# A helical minibinder on the strands of ATP synthase subunit epsilon

The binder covered a face of the Enterococcus F0F1 ATP synthase epsilon subunit made of strands and their adjoining loops, where aromatic and aliphatic side chains lay among lysines and glutamates. It was an 82-residue minibinder that met this surface with two helices.

Target sequence: MKLSLISPEGLHYEQEVEGFVFDSRTGQKTVLADQIETLSFFNFTKLSILSDEVSDIFYIALGYVLVKENESKIVAKLVSKEEEETEKRYQRLTKRTQKDEIE

Starting binder: SREEVREFLDLMFEILLLAASSRSRSVRRRLTPLARAYDSILGAFVEGKGSDEQIEEEAEEFLDDAREQLEDIEEVFEAAQQ

Here is the predicted structure of the unmutated complex.
């Protein structure tokens, strides 16, 4: 299965993988090859990539996962390999949105 | 310019995120086609394929399609512009 991880800043990962795991807004999901087409949104989550030879971890926020046949695309506003950095940026974006409501 | 295209992509992405939070089943039903269109435009931008003008045109078509496909989308567009 081909996995692509993309943000407005660029392509962060593009490899053939066995699957991946993330926490959607509705709970943890494991995506494997040949699954039914799905669209799942996420807030802030660890992305665990399952590969025969290399397991990779990313921290992603404010995005979605689109699964179709043997291709999965992950689009996120925030992507990094640093949990604390990504979580802080996520909290600032969501906190600013909550604080900056204009009446 | 590349900065203007990035602003369009941010607006398009914000529309998808806001629509995904909608209680309307009709709005949520439209998310997959819109997400696919956004994904195509973002991919072209990231790979450097096509001109900024072509990508901007596709982004405008996305926004027009979103307005037609999503009932009560006007509040989403207004929120995204703020």
């Amino acid at each position: 299965m081909k996995l692509s991880l993309i943000s407005p800043e660029g392509l962060h990962y593009e490899q053939e993988v066995e699957g991946f795991v993330f926490d959607s807004r509705t709970g943890q999901k494991t995506v494997l090859a040949d699954q039914i087409e799905t669209l799942s949104f996420f807030n802030f989550t660890k992305l665990s990539i399952l590969s025969d030879e290399v397991s990779d971890i990313f921290y992603i926020a404010l995005g979605y996962v689109l699964v179709k046949e043997n291709e999965s695309k992950i689009v996120a506003k925030l992507v990094s390999k640093e949990e604390e950095e990504t979580e802080k940026r996520y909290q600032r974006l969501t906190k600013r949105t909550q604080k900056d409501e204009i009446e | 310019s590349r900065e203007e295209v990035r602003e369009f992509l941010d607006l398009m992405f914000e529309i998808l995120l806001l629509a995904a939070s909608s209680r309307s089943r009709s709005v949520r039903r439209r998310l997959t086609p819109l997400a696919r269109a956004y994904d195509s435009i973002l991919g072209a931008f990231v790979e450097g394929k096509g001109s900024d003008e072509q990508i901007e045109e596709e982004a405008e078509e996305f926004l027009d399609d979103a307005r037609e496909q999503l009932e009560d989308i006007e509040e989403v567009f207004e929120a995204a512009q703020q």

All structures and outcomes here were computed, and none was checked by experiment. At each step, a script made one or more substitutions in the template, meaning the best design so far, and the variant was compared with that template.

## Helix 2 across the strands

Step 1 combined Y38F and L42H, and predicted affinity was lower. In the template, binder Y38 rested on target Y64 and V75, and binder L42 on target I6 and V75. The variant could not be placed reliably on the target, and this step alone could not separate the two substitutions.

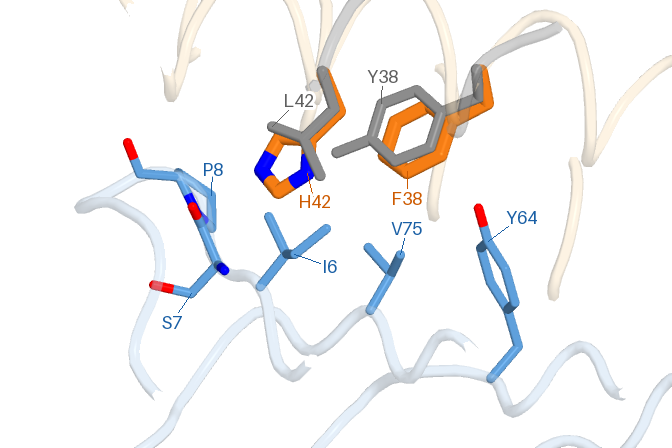
Y38F and L42H near target I6, Y64 and V75, with old side chains in gray, new ones in orange and target residues in blue. Here and below, any dashes link polar atoms that lie close in one sampled model; some don't hold up in repeat predictions, and the text doesn't count them.

Step 2, Y38D, gave a predicted loss. No dependable binding mode emerged. Aspartate removed the ring that had covered target Y64 and V75, and it probably put a charge where shedding water would be costly.

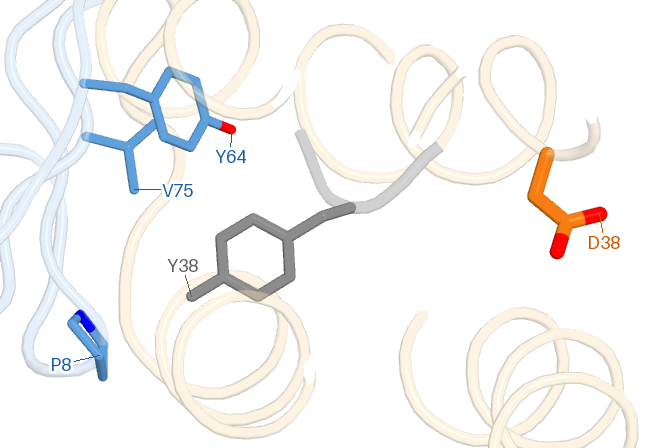
Y38D, overlaid on the template's pose, beside target P8, Y64 and V75.

L31M and F45D, made together in step 3, were expected to hurt. Binder L31 had leaned on target F41, while binder F45 had no consistent partner on the target. The variant's placement was uncertain. Methionine may have fitted less well, or aspartate may have disturbed the binder's own packing.

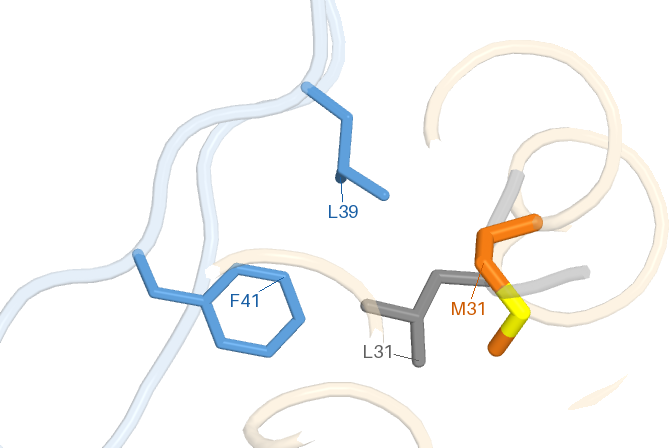
L31M beside target L39 and F41.

Step 4 made Y38F alone, and predicted affinity was higher, so this became the template. The ring still lay against target Y64 and V75, while binder R6 gained packing on target P8 and binder L42 on target S7 and P8. Dropping the hydroxyl may have let the binder settle closer to that loop. The result also pointed to L42H as the liability in step 1.

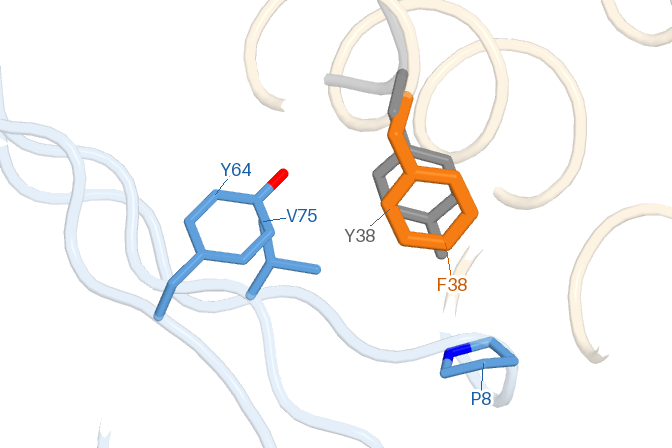
Y38F among target P8, Y64 and V75.

Step 5 reversed a charge with R36E, a predicted gain that was carried forward. The arginine had formed a salt bridge with target E37 but, in the starting model, also sat near the positive target K68. Glutamate paired with K68 instead, while lying near the like charge of E37. The lysine was plausibly the better-placed partner.

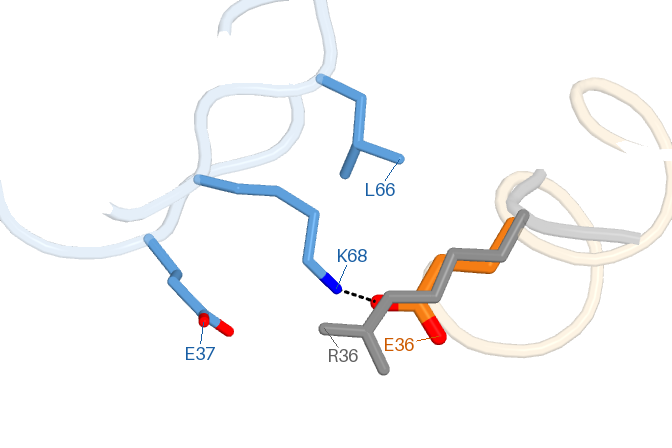
R36E with target E37, L66 and K68.

## Helix 1 around target F41

Step 6 paired L16I with L17V and brought a large predicted loss. Binder L16 had only grazed target F41 and Y64, whereas binder L17 reached target F41, L62, G63 and K77. The variant had no convincing docked arrangement from which to read new contacts.

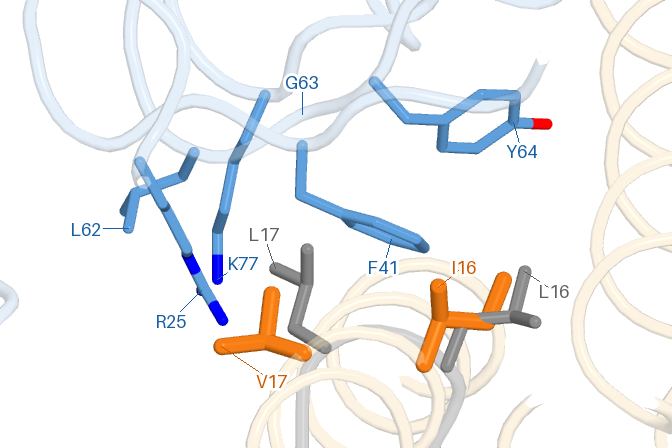
L16I and L17V near target F41, L62, G63, Y64 and K77.

With L17V alone in step 7, predicted affinity was again far lower, and the binder's position was unresolved. That substitution was therefore sufficient for a large loss, leaving the effect of L16I unknown. Valine is shorter than leucine and less suited to a helix, so it probably could not span the patch from target F41 to K77.

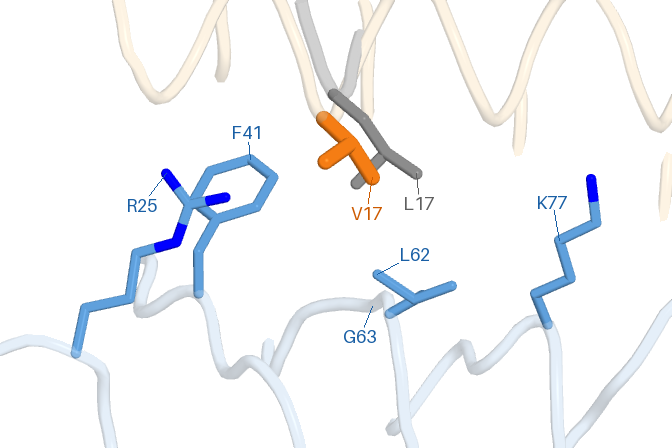
L17V facing target F41, L62, G63 and K77.

A20V, in step 8, was expected to hurt badly. The alanine's methyl group had sat against target F41, and the valine variant yielded no trustworthy complex. The likeliest reading was that the helix passed too close to the target here to admit a branched side chain.

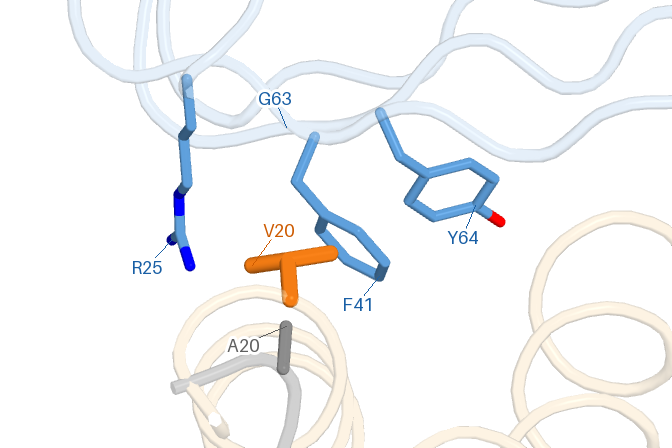
A20V, superimposed on the template's pose, near target R25, F41, G63 and Y64.

## The central strands and the loop at target P8

Step 9 introduced F13L and L42N, for a large predicted loss. Binder F13 had touched target P8, G63, Y64, V75, A76 and K77, and leucine no longer reached P8 or G63. At binder position 42, asparagine exchanged packing on target I6, S7 and P8 for a hydrogen bond to the S7 backbone. Binder L9 picked up target P8, but binder R6 lost its salt bridge to target E9. Both substitutions reduced nonpolar coverage, so either could have contributed.

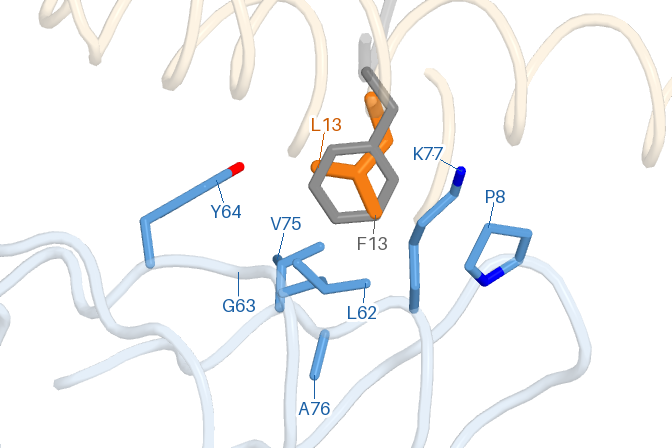
F13L against target P8, G63, Y64, V75, A76 and K77.

Predicted affinity was also far lower with F13I and E14I in step 10. These removed both the broadly packed ring and binder E14's salt bridge to target K77. No reliable pose was found, and the cost could not be divided between them.

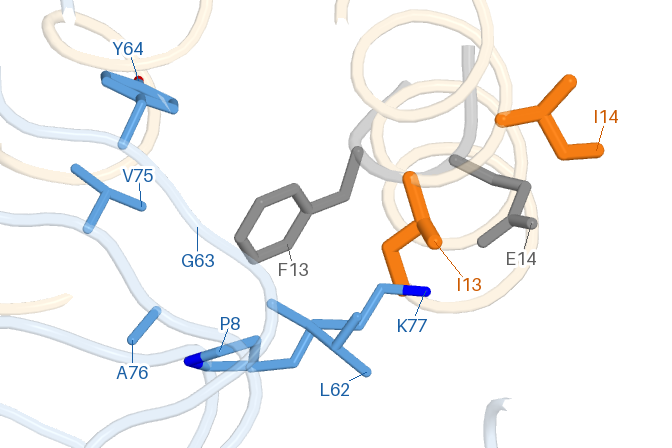
F13I and E14I, laid onto the template's pose, near target Y64, V75 and K77.

Step 11 tried L17D with A35M, and the predicted loss was large. Binder L17 had occupied a mostly nonpolar site, while binder A35 lay against target L39 and Y64, with a backbone hydrogen bond to the latter. A buried charge, crowding by methionine, or both might explain why the variant had no well-defined placement.

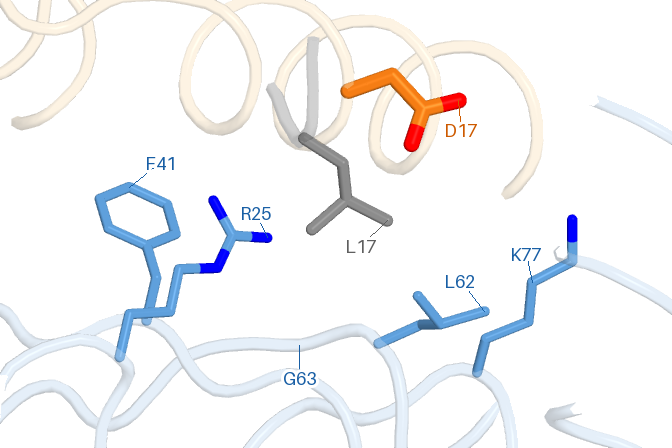
L17D beside target F41, L62, G63 and K77.

In step 12, V46T made predicted affinity far lower. The valine had nestled against target P8, G10 and L11, and with threonine the complex became uncertain. Because the two side chains have nearly the same shape, the likely problem was a hydroxyl taking the place of a methyl group.

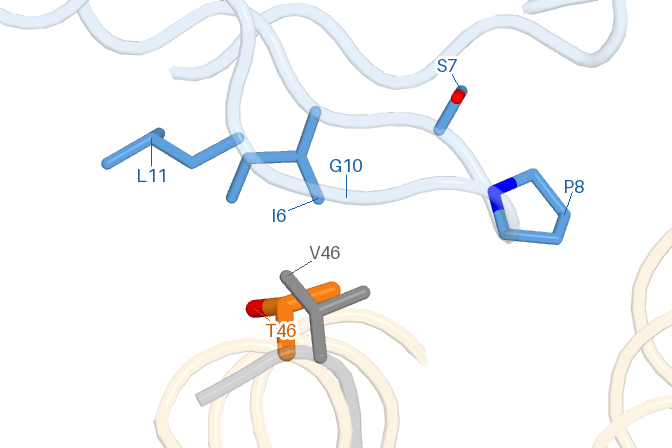
V46T next to target P8, G10 and L11.

## The flank from target E37 to F41

Step 13 combined T32R and G43T, which were expected to help, and both entered the template. Binder T32 had scarcely reached target L39 and L66. Arginine formed a salt bridge with target E37, hydrogen-bonded to the target T38 backbone and lay along L66. Binder position 43 only brushed target I6, before and after.

Elsewhere, binder L16 gained packing on target Y64, and binder D39 gained a backbone hydrogen bond to Y64 and contact with target V75. The salt bridges from binder R6 and E36 dropped out, as did binder L31's contact with target F41. The arginine looked the likelier contributor, but neither substitution was tested alone.

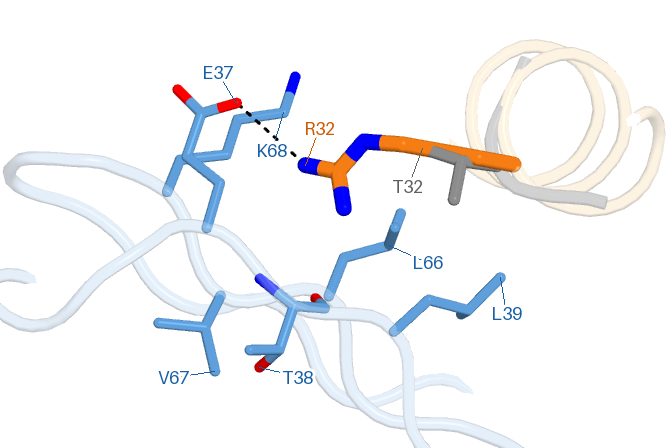
T32R with target E37, T38, L39 and L66.

L16V in step 14 gave a predicted gain and was kept. Leucine had packed against target Y64, and valine engaged both Y64 and F41. Binder R6 recovered its bridge to target E9, and binder L31 its contact with F41. Binder R32 gained packing on target L39 but lost its hydrogen bond to target T38. The more compact side chain may have seated the helices better.

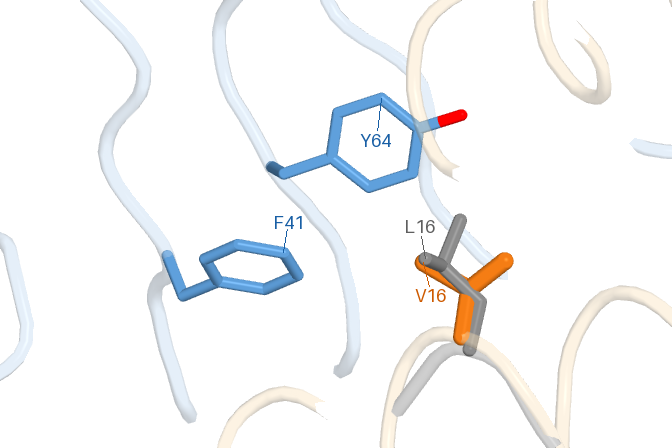
L16V beside target F41 and Y64.

## The central patch and its rims

Step 15 made F13L and S21Q, and predicted affinity was lower. Leucine lost the ring's contacts with target G63 and A76, while glutamine only skimmed target R25, to which serine had hydrogen-bonded. New contacts appeared from binder L9 to target P8 and from binder D10 and E14 to target K77. They apparently did not offset the losses, which also included binder R6 with target E9, binder E36 with target L66, and binder F38 with target V75.

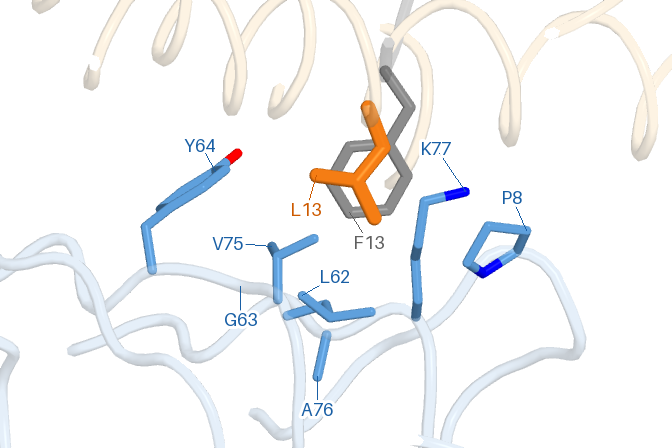
F13L near target P8, G63, Y64, V75, A76 and K77.

S21Q by itself, in step 16, left predicted affinity about the same, and the template kept its serine. The hydrogen bond to target R25 disappeared, as did binder F13's contact with target Y64. That bond was probably worth little, as is common where water can compete.

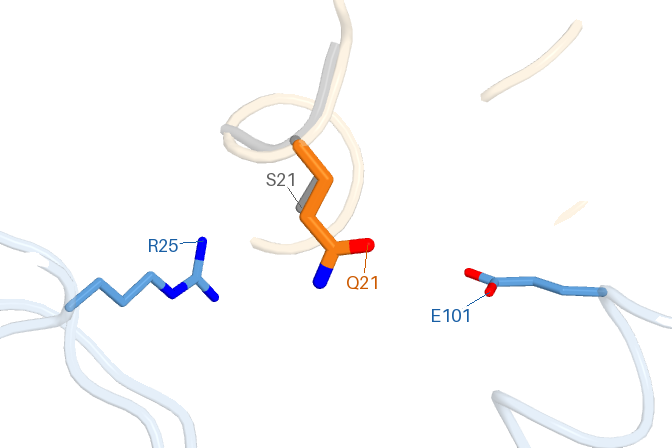
S21Q with target R25 and E101.

Step 17 joined S21Q to V46T, a pair expected to hurt greatly. In the template, binder S21 had bonded to target R25 and binder V46 had rested on target G10 and L11. The variant could not be positioned with confidence. Since S21Q alone had been neutral, the threonine was the probable cause, consistent with step 12.

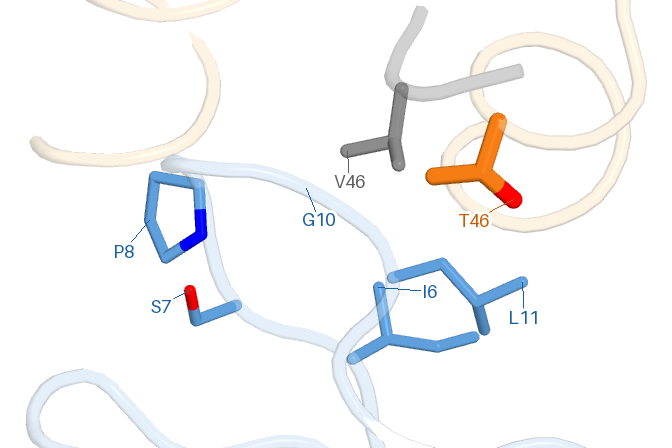
V46T near target I6, P8, G10 and L11.

Step 18 isolated F13L, which produced a large predicted loss. Leucine held on to target Y64, V75 and K77 but gave up P8, G63 and A76. Binder R6, A35 and F38 lost interactions with target E9, Y64 and V75, respectively, although binder D10, L42 and T43 gained ones with target K77, V75 and K73. Leucine seemed unable to replace the broad, flat ring. The contacts did not explain why the loss had been milder alongside S21Q.

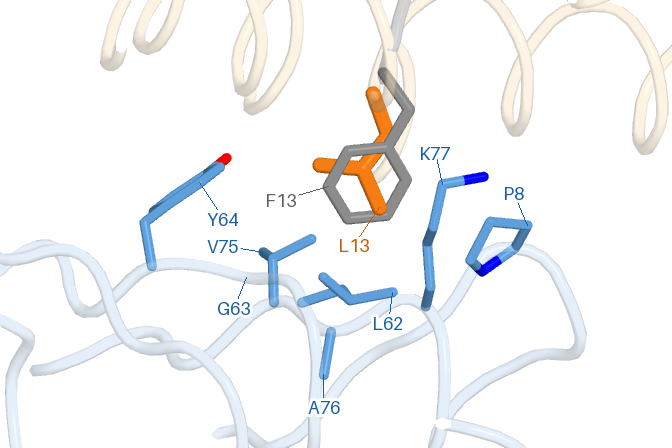
F13L among target P8, G63, Y64, V75, A76 and K77.

## The whole interface

The best design was the template from step 14, carrying L16V, T32R, R36E, Y38F and G43T. Its predicted affinity was far higher than the starting binder's, and its interface was modelled with confidence.

Final binder: SREEVREFLDLMFEIVLLAASSRSRSVRRRLRPLAEAFDSILTAFVEGKGSDEQIEEEAEEFLDDAREQLEDIEEVFEAAQQ

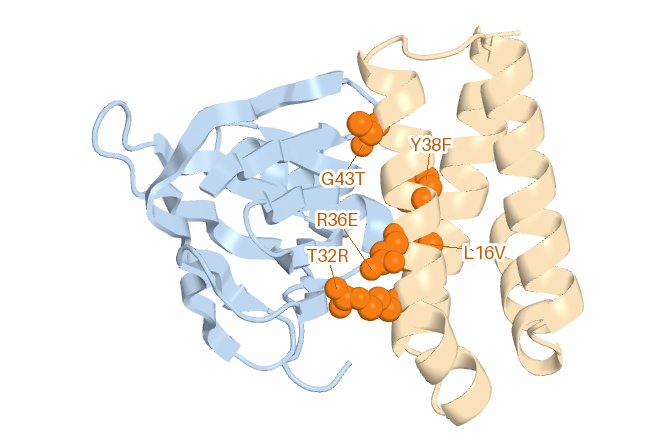
The final complex, with the target in pale blue, the binder in pale orange and side chains that differ from the start as orange spheres.

The predictions favored a closely fitted nonpolar center. On binder helix 1, that meant an aromatic F13 over the central strands, a leucine's reach at 17, and compact V16 and A20 against target F41. On helix 2, it meant phenylalanine at 38 against target Y64 and V75, with nonpolar L42 and V46 along the target stretch from I6 to L11. Binder L31 and A35 also packed against the target, but were changed only in pairs.

Around that center, the favored design matched charges: binder R6 with target E9, binder E14 with target K77, binder R32 with target E37, and binder D39 with target K73. Binder E36's bridge to target K68, absent at step 13, was present in the final model, and R36E was the only substitution at these charged positions tested alone. Binder position 21 accepted either serine or glutamine.

The predictions argued against removing the binder's ring at 13, shortening 17, enlarging 20, placing aspartate at 38, or introducing a polar group at 46 and probably at 42. They favored keeping those positions nonpolar and sized to their sites, with charged residues at the rim, within reach of an opposite charge.